A lysine reached out from a strand in the middle of the binding site, met by a strand and a helix of the binder. It belonged to our target, a bacterial HicA family toxin from a type II toxin-antitoxin system, and the binder was a 92-residue miniprotein. Every structure and binding change here was computed, and none was measured.

The target's sequence was: MSGHHPPLSCAQVKSILKKLGFEPQPQKGTSHEHWKKRENGQLFKVTVDCPKQPFSHDLIRYMARQAGVTVKQFYDALRD

The binder began as: EEGEVYGNLNLNLETGLILSYTAFAFKGKLTRSAKQRIREAVRRANRRDPPATPEEAEAASDALEDQLEAIAPEGYNPDADEDDVIEVTLAP

Folding the sequences together gives this model.
Amino acid sequence: MSGHHPPLSCAQVKSILKKLGFEPQPQKGTSHEHWKKRENGQLFKVTVDCPKQPFSHDLIRYMARQAGVTVKQFYDALRD
Amino acid sequence: EEGEVYGNLNLNLETGLILSYTAFAFKGKLTRSAKQRIREAVRRANRRDPPATPEEAEAASDALEDQLEAIAPEGYNPDADEDDVIEVTLAP
């Protein structure tokens, strides 16, 4: 457990994504929740699988990459 | 759970073309065969007629992500207790 980037709950990840400009999509009966952002004509998509919470820092790193931001930016959004 | 893949497509909404696919295998490595099948499926999707609207392009990308997610469990190798990444960048 590192002291710089702790595991996050699903609620925390959703808060971060909303602050980054993502919006949740209607679910189609799966456990995977899809979040989307349109920026500069490009579509970014992040999949959130809440049953895997608390998300490890490895999963957080991958979600940040899917969101088009650094891990630092991802965690900074939680505090905003 | 173990061996699950989280993959997402980035696409150009104006053209409907897939720009890249990034997938992360949770606690396992994808085999060369699985990565090859994923790359071929992404390339095949770009060879088809482009979707008529941005909405159709987005819906097609969502369906493709589901299909690609199903491929990865077949080619999952847990020998390396670490995550794996595949990136498919489509050439212009």
């Amino acid at each position: 457990m590192s002291g710089h980037h702790p595991p996050l709950s699903c609620a925390q990840v959703k808060s971060i994504l909303k602050k980054l400009g993502f919006e949740p999509q209607p679910q189609k009966g799966t456990s995977h929740e899809h979040w989307k952002k349109r920026e500069n004509g490009q579509l970014f998509k992040v999949t959130v699988d809440c049953p895997k919470q608390p998300f490890s820092h490895d999963l957080i790193r991958y979600m940040a990459r899917q969101a088009g931001v650094t891990v630092k930016q991802f965690y900074d959004a939680l505090r905003d | 759970e173990e061996g699950e893949v989280y993959g997402n497509l980035n696409l150009n909404l104006e053209t409907g073309l897939i720009l890249s696919y990034t997938a992360f295998a949770f606690k396992g490595k994808l085999t060369r065969s699985a990565k090859q099948r994923i790359r071929e499926a992404v390339r095949r999707a770009n060879r088809r007629d482009p979707p008529a609207t941005p909405e159709e392009a987005e819906a097609a990308s969502d369906a493709l992500e589901d299909q690609l997610e199903a491929i990865a469990p077949e080619g999952y190798n847990p020998d390396a207790d670490e995550d794996d990444v595949i990136e498919v960048t489509l050439a212009p």

That lysine was the target's K45. The binder's first strand ran alongside it, its second helix offered acidic side chains, and other strands covered the target's Y62. Each design was made from the best so far, which I'll call the baseline.

The first design changed E to R at position 1, L to F at 9 and E to D at 58. The binder's E1 and L9 had only grazed the target, while E58 formed salt bridges with the target's K36 and R38. Next to the baseline, this variant was predicted to bind worse. It had no reliable pose, perhaps partly because the shorter aspartate could not reach those charges.

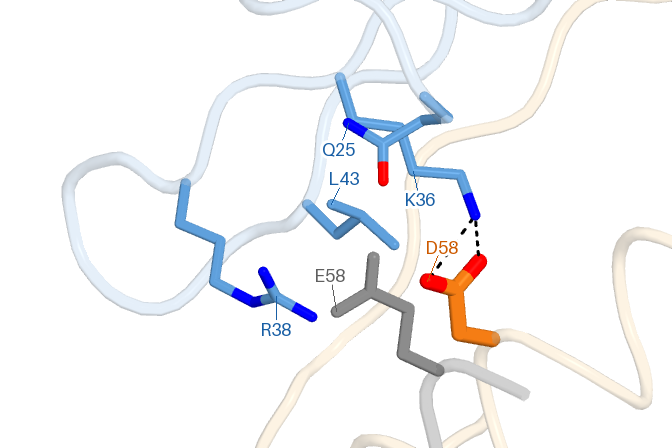
E to D at position 58 near the target's K36, R38 and L43, with the old side chain gray, the new one orange and target residues blue. Here and below, any dashes link polar atoms that lie close in one sampled model; some don't hold up in repeat predictions, and the text doesn't count them.

The second design paired L to F at position 13 with E to D at 58. The binder's L13 had rested, from a loop, against the target's R38 and L43, which E58 also contacted. Against the baseline, it ranked lower for predicted binding. No dependable pose emerged, and either the bulky ring or the shortened acid could have been responsible.

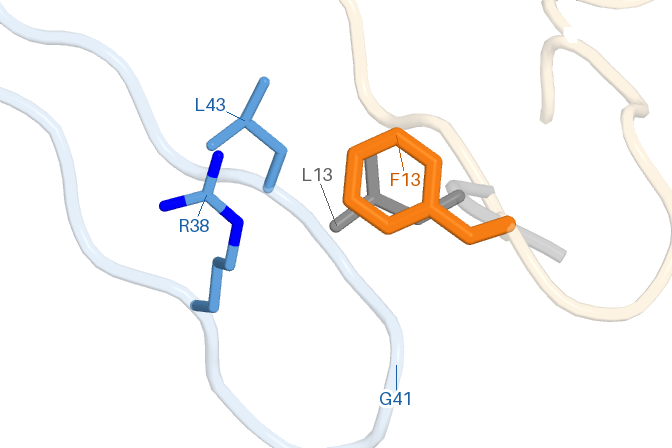
L to F at position 13, laid onto the earlier pose, with the target's R38, G41 and L43.

Next came G to I at position 7, N to Y at 8 and D to Y at 62. G7 had skimmed the target's T47, N8 had hydrogen-bonded to its T47, Q66 and K45 backbone, and D62 had paired with its K36 and K45. In the model, these edits appeared to impair binding. The binder could not be placed confidently, suggesting that large side chains fitted this polar patch poorly.

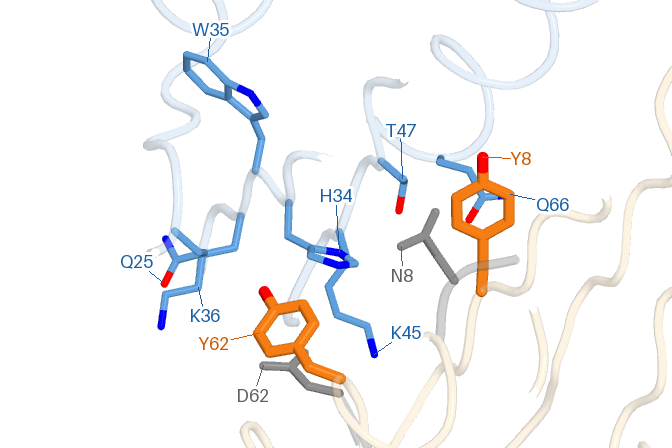
N to Y at position 8 and D to Y at 62, near the target's K36, K45, T47 and Q66.

The fourth design changed E to D at position 4 and L to S at both 13 and 19. E4 had paired with the target's K52, while the leucines covered its R38, L43 and Q42. This variant was expected to bind worse than the baseline. Its pose was uncertain, plausibly because small polar serines could not replace leucine's packing.

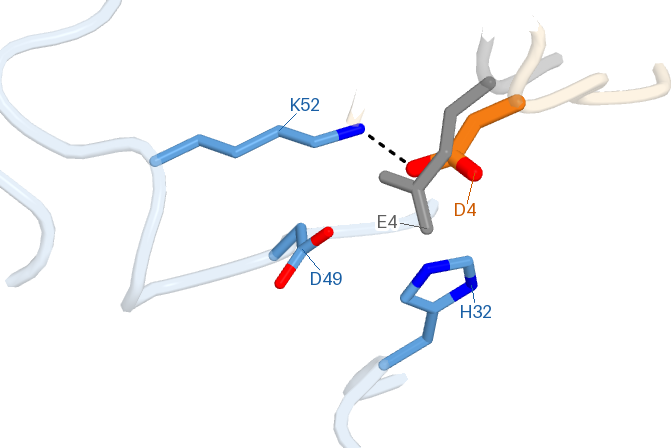
E to D at position 4, with the target's H32, D49 and K52.

The fifth combined E to D at position 4, facing the target's K52, with V to F at 85, where valine had touched the target's Y62. It ranked above the baseline for predicted binding, and both edits were carried forward. D4 kept the salt bridge and added a hydrogen bond to the target's H32, while F85 lay against Y62, perhaps offering it a broader surface. The binder's F24 also gained the target's D58, and its F26 lost L59. Neither edit could claim the credit alone.

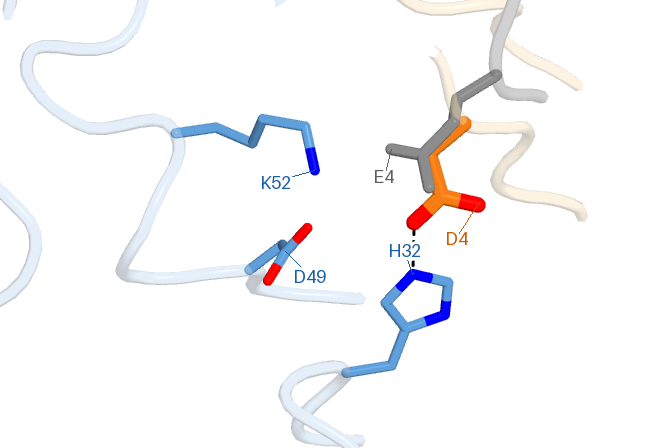
E to D at position 4, beside the target's H32, D49 and K52.

Then came E to Q at position 69 and P to E at 73, both helix positions without lasting target contact. As modeled, the pair appeared to weaken binding. No trustworthy pose resulted, and the contacts did not explain why.

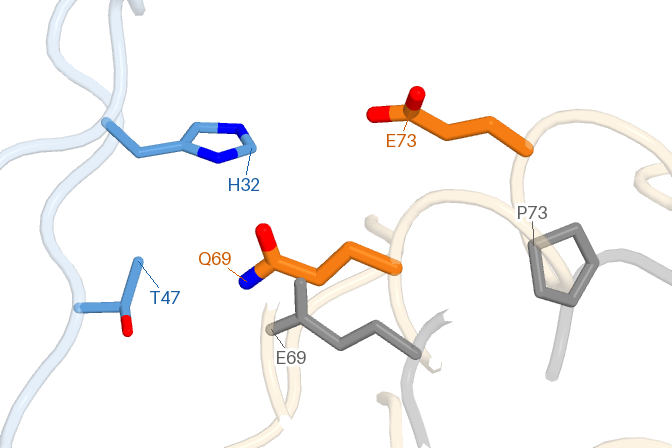
E to Q at position 69 and P to E at 73, with the target's H32 and T47.

The seventh design changed F to L at position 24 and S to E at 61. F24 had pressed against the target's D58, L59 and Y62, and S61 had hydrogen-bonded to its K45. Next to the baseline, predicted binding was far worse. There was no convincing pose. Leucine may have covered the target's helix less fully, or glutamate may have crowded the lysine despite its attractive charge.

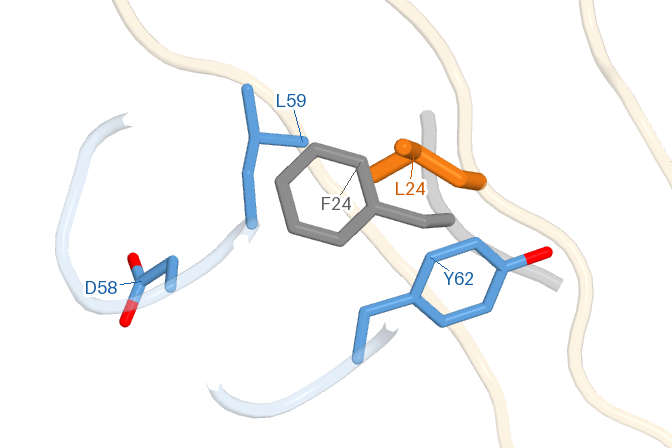
F to L at position 24, with the target's D58, L59 and Y62.

The eighth changed D to T at position 4, E to Q at 65 and 69, and F to V at 85. D4 and E65 had formed salt bridges with the target's K52 and K45, and F85 had met its Y62. The variant ranked below the baseline in computed binding. T4 only brushed K52, Q65 held K45 by a hydrogen bond, and neither Q69 nor V85 had a stable partner. Lost charge pairing and packing probably both mattered.

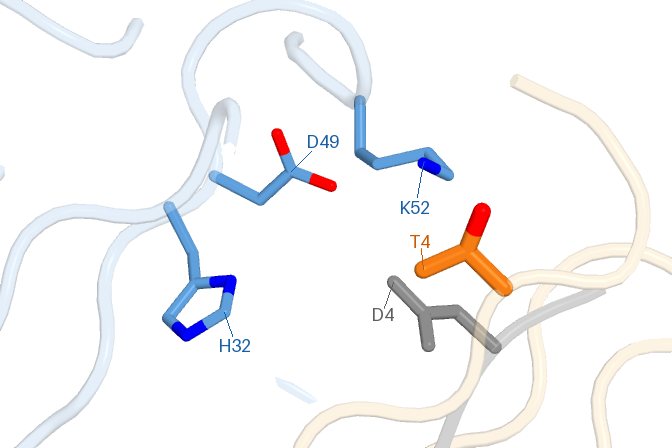
D to T at position 4, with the target's H32, D49 and K52.

The ninth changed L to V at position 11, E to N at 65, E to Q at 69 and P to E at 73. L11 had met the target's L43 through backbone and side chain, and E65 had paired with its K45. In the model these edits appeared to enhance binding, and all four entered the baseline. V11 kept the backbone bond, N65 hydrogen-bonded to K45, and the binder's Y6 and N10 gained hydrogen bonds to the target's Q66 and L43, though N8 lost some contacts. Notice that the edits at 69 and 73 had lost on their own. Their new companions may have let the strand settle differently.

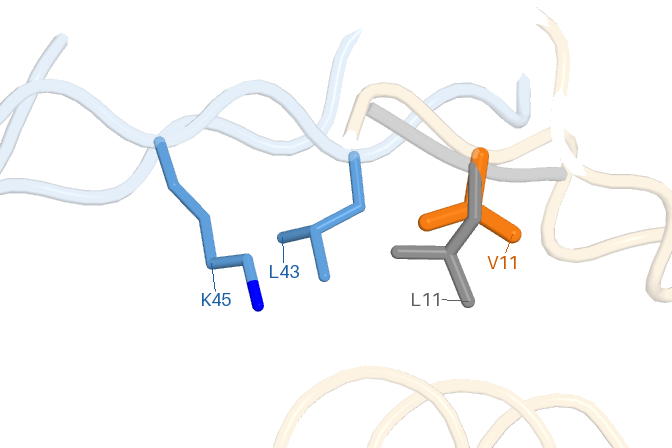
L to V at position 11, with the target's L43 and K45.

The tenth changed N to D at position 12, E to D at 14 and Q to R at 36. N12 had grazed the target's G41 and Q42, E14 had rested on G41, and Q36 had no steady partner. This variant was predicted to bind better than the baseline, and replaced it. Both aspartates merely skimmed G41, and the binder's R36 made no lasting contact, so the contacts left the gain unexplained.

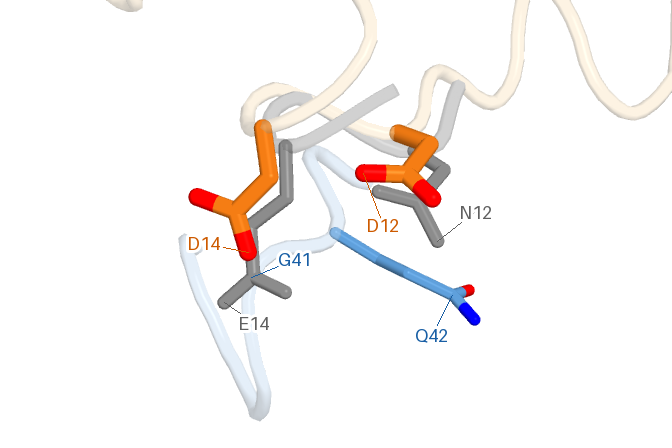
N to D at position 12 and E to D at 14, with the target's G41 and Q42.

Next were D to E at position 4, N to M at 10, F to L at 24 and E to K at 87. D4 and E87 had paired with the target's K52 and R65, N10 had bonded to its L43 backbone, and F24 had covered its helix. Against the baseline, predicted binding ranked far lower. E4 kept its salt bridge, but M10 lost the hydrogen bond, L24 retained only Y62, and K87 left R65. Charge repulsion likely compounded thinner packing and weaker strand pairing.

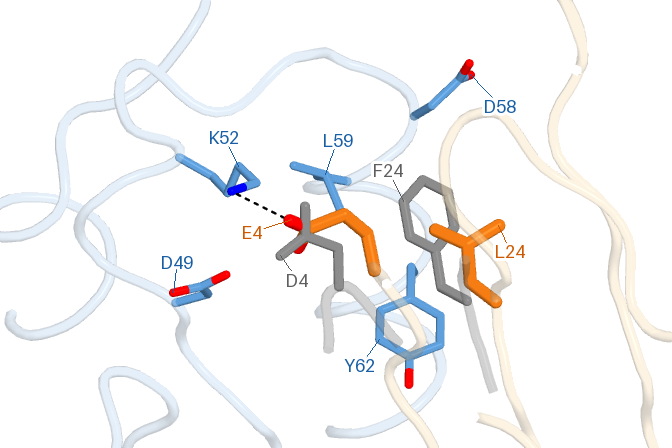
D to E at position 4 and F to L at 24, with the target's K52, D58, L59 and Y62.

The twelfth design changed G to V at position 3, D to N at 4 and N to Q at 65. G3 and N65 had lightly touched the target's H32 and K45, while D4 paired with its K52. The modeled edits appeared to impair binding. V3 leaned on H32 and Q65 bonded to K45, but N4 made only a hydrogen bond to K52. Although the binder's E2 took over the salt bridge, its Y6 and N8 lost hydrogen bonds, which may have outweighed the gains.

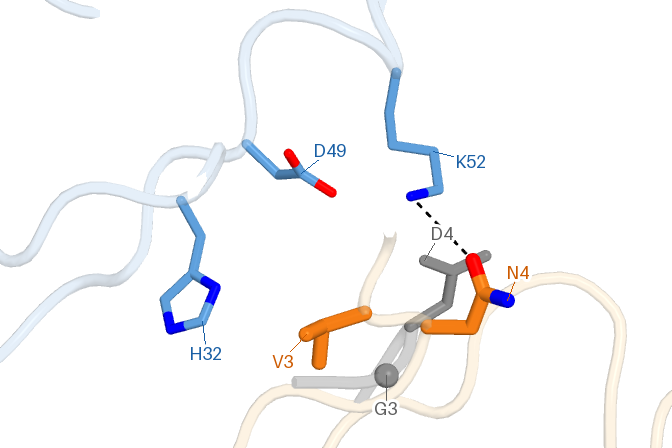
D to N at position 4 and G to V at 3, with the target's H32, D49 and K52.

The thirteenth changed Y to F at position 6, L to Y at 13, S to Y at 61 and D to W at 62. Y6 had hydrogen-bonded to the target's D49, L13 had covered its R38 and L43, and S61 and D62 had held its K45. This variant was expected to bind far worse than the baseline. No reliable pose remained, probably because polar partners were removed and large rings crowded the lysine.

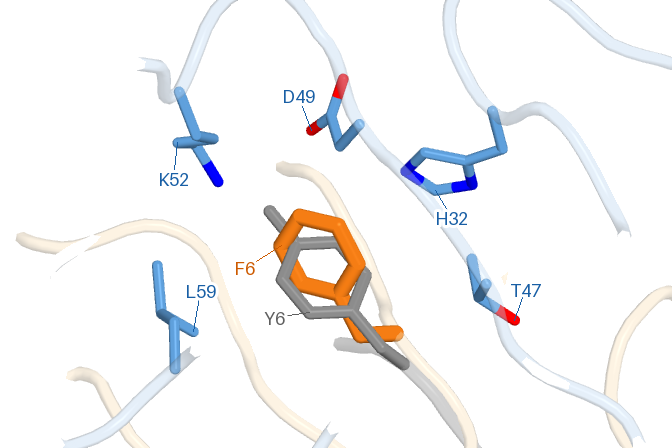
Y to F at position 6, with the target's H32, T47, D49 and L59.

Then came E to S at position 2, V to Q at 5, G to T at 7 and D to E at 12. E2 had hydrogen-bonded to the target's T30, and the others made glancing contacts. Computed binding ranked below the baseline. S2 let go of T30 and the others stayed marginal. The binder's T22 gained the target's Y62, but its D4, Y6 and N10 each lost a contact, hinting at a shifted strand.

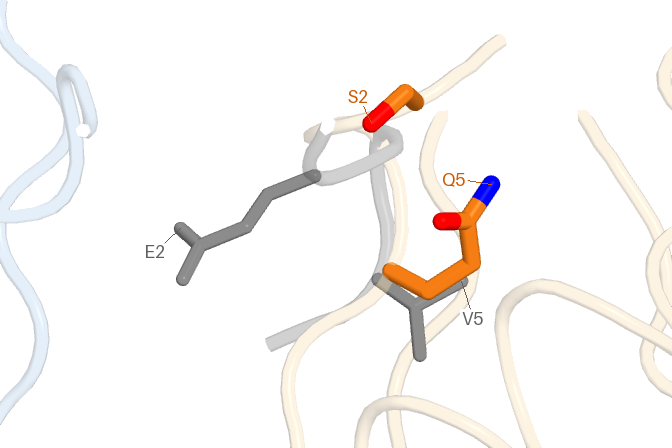
E to S at position 2 and V to Q at 5, with the old binder laid onto the new pose and no target residue near enough to draw.

The fifteenth design changed F to Y at position 85 and E to W at 87. F85 had lain against the target's Y62, and E87 had paired with its R65. In the model, binding appeared to suffer. Y85 still met Y62 and W87 rested on R65, but packing apparently could not replace the salt bridge.

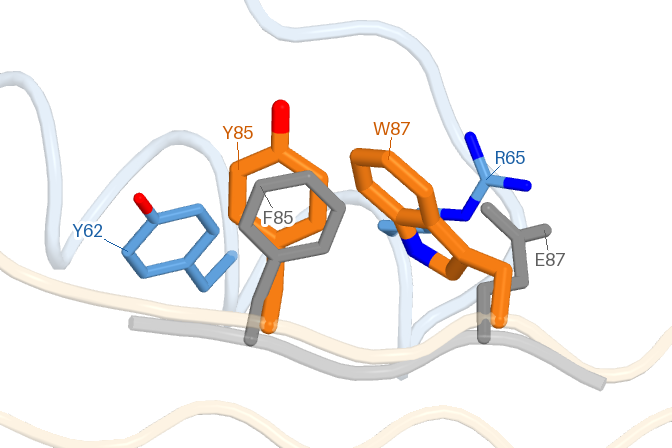
E to W at position 87 and F to Y at 85, with the target's Y62 and R65.

The sixteenth changed G to V at position 3, which had grazed the target's H32, and E to I at 87, the partner of its R65. Next to the baseline, it was predicted to bind worse. V3 found no stable contact, I87 lay against R65, and the binder's S61 lost the target's K45. Again, the missing negative charge was a plausible cause.

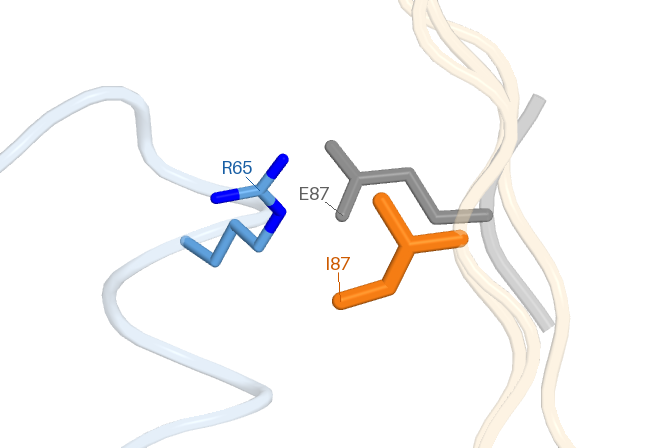
E to I at position 87, with the target's R65.

The seventeenth changed Y to E at position 6 and L to F at 13. Y6 had nestled among the target's H32, T47, D49 and L59, and L13 against its R38 and L43. Predicted binding ranked far below the baseline. The pose was unresolved. Glutamate removed a ring and may have repelled D49, though phenylalanine could also have contributed.

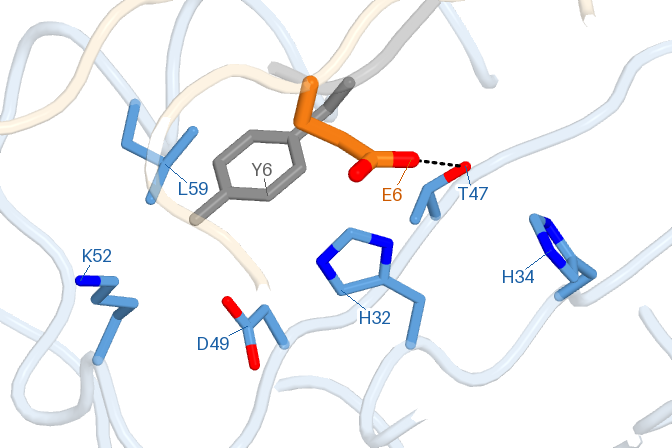
Y to E at position 6, with the target's H32, T47, D49 and L59.

So the best was the tenth design, which also carried the edits of the fifth and ninth. It had a confidently modeled interface and was predicted to bind far better than the start.

Its sequence was: EEGDVYGNLNVDLDTGLILSYTAFAFKGKLTRSAKRRIREAVRRANRRDPPATPEEAEAASDALNDQLQAIAEEGYNPDADEDDFIEVTLAP

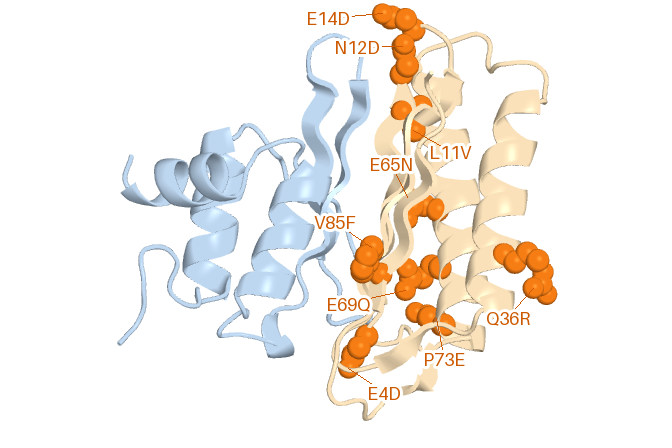
The final complex, with the target pale blue, the binder pale orange and side chains that differ from the start as orange spheres.

What, then, did this target want? Edits always came in groups, so these lessons are inferences. The predictions favored a binder strand bonded along the target's G41 to T47, with tyrosine at position 6, asparagines at 8 and 10 for hydrogen bonds, and leucine in the adjoining loop at 13. They favored phenylalanines at 24 and 85 against the target's Y62, a small serine at 61 beside its K45, and acids at 4, 58, 62 and 87 facing its K52, R38, K36, K45 and R65. They disfavored designs that removed the charge at 4 or 87, shortened the acid at 58, gave up the rings at 6 or 24, or put bulky aromatics at 8, 13, 61 or 62.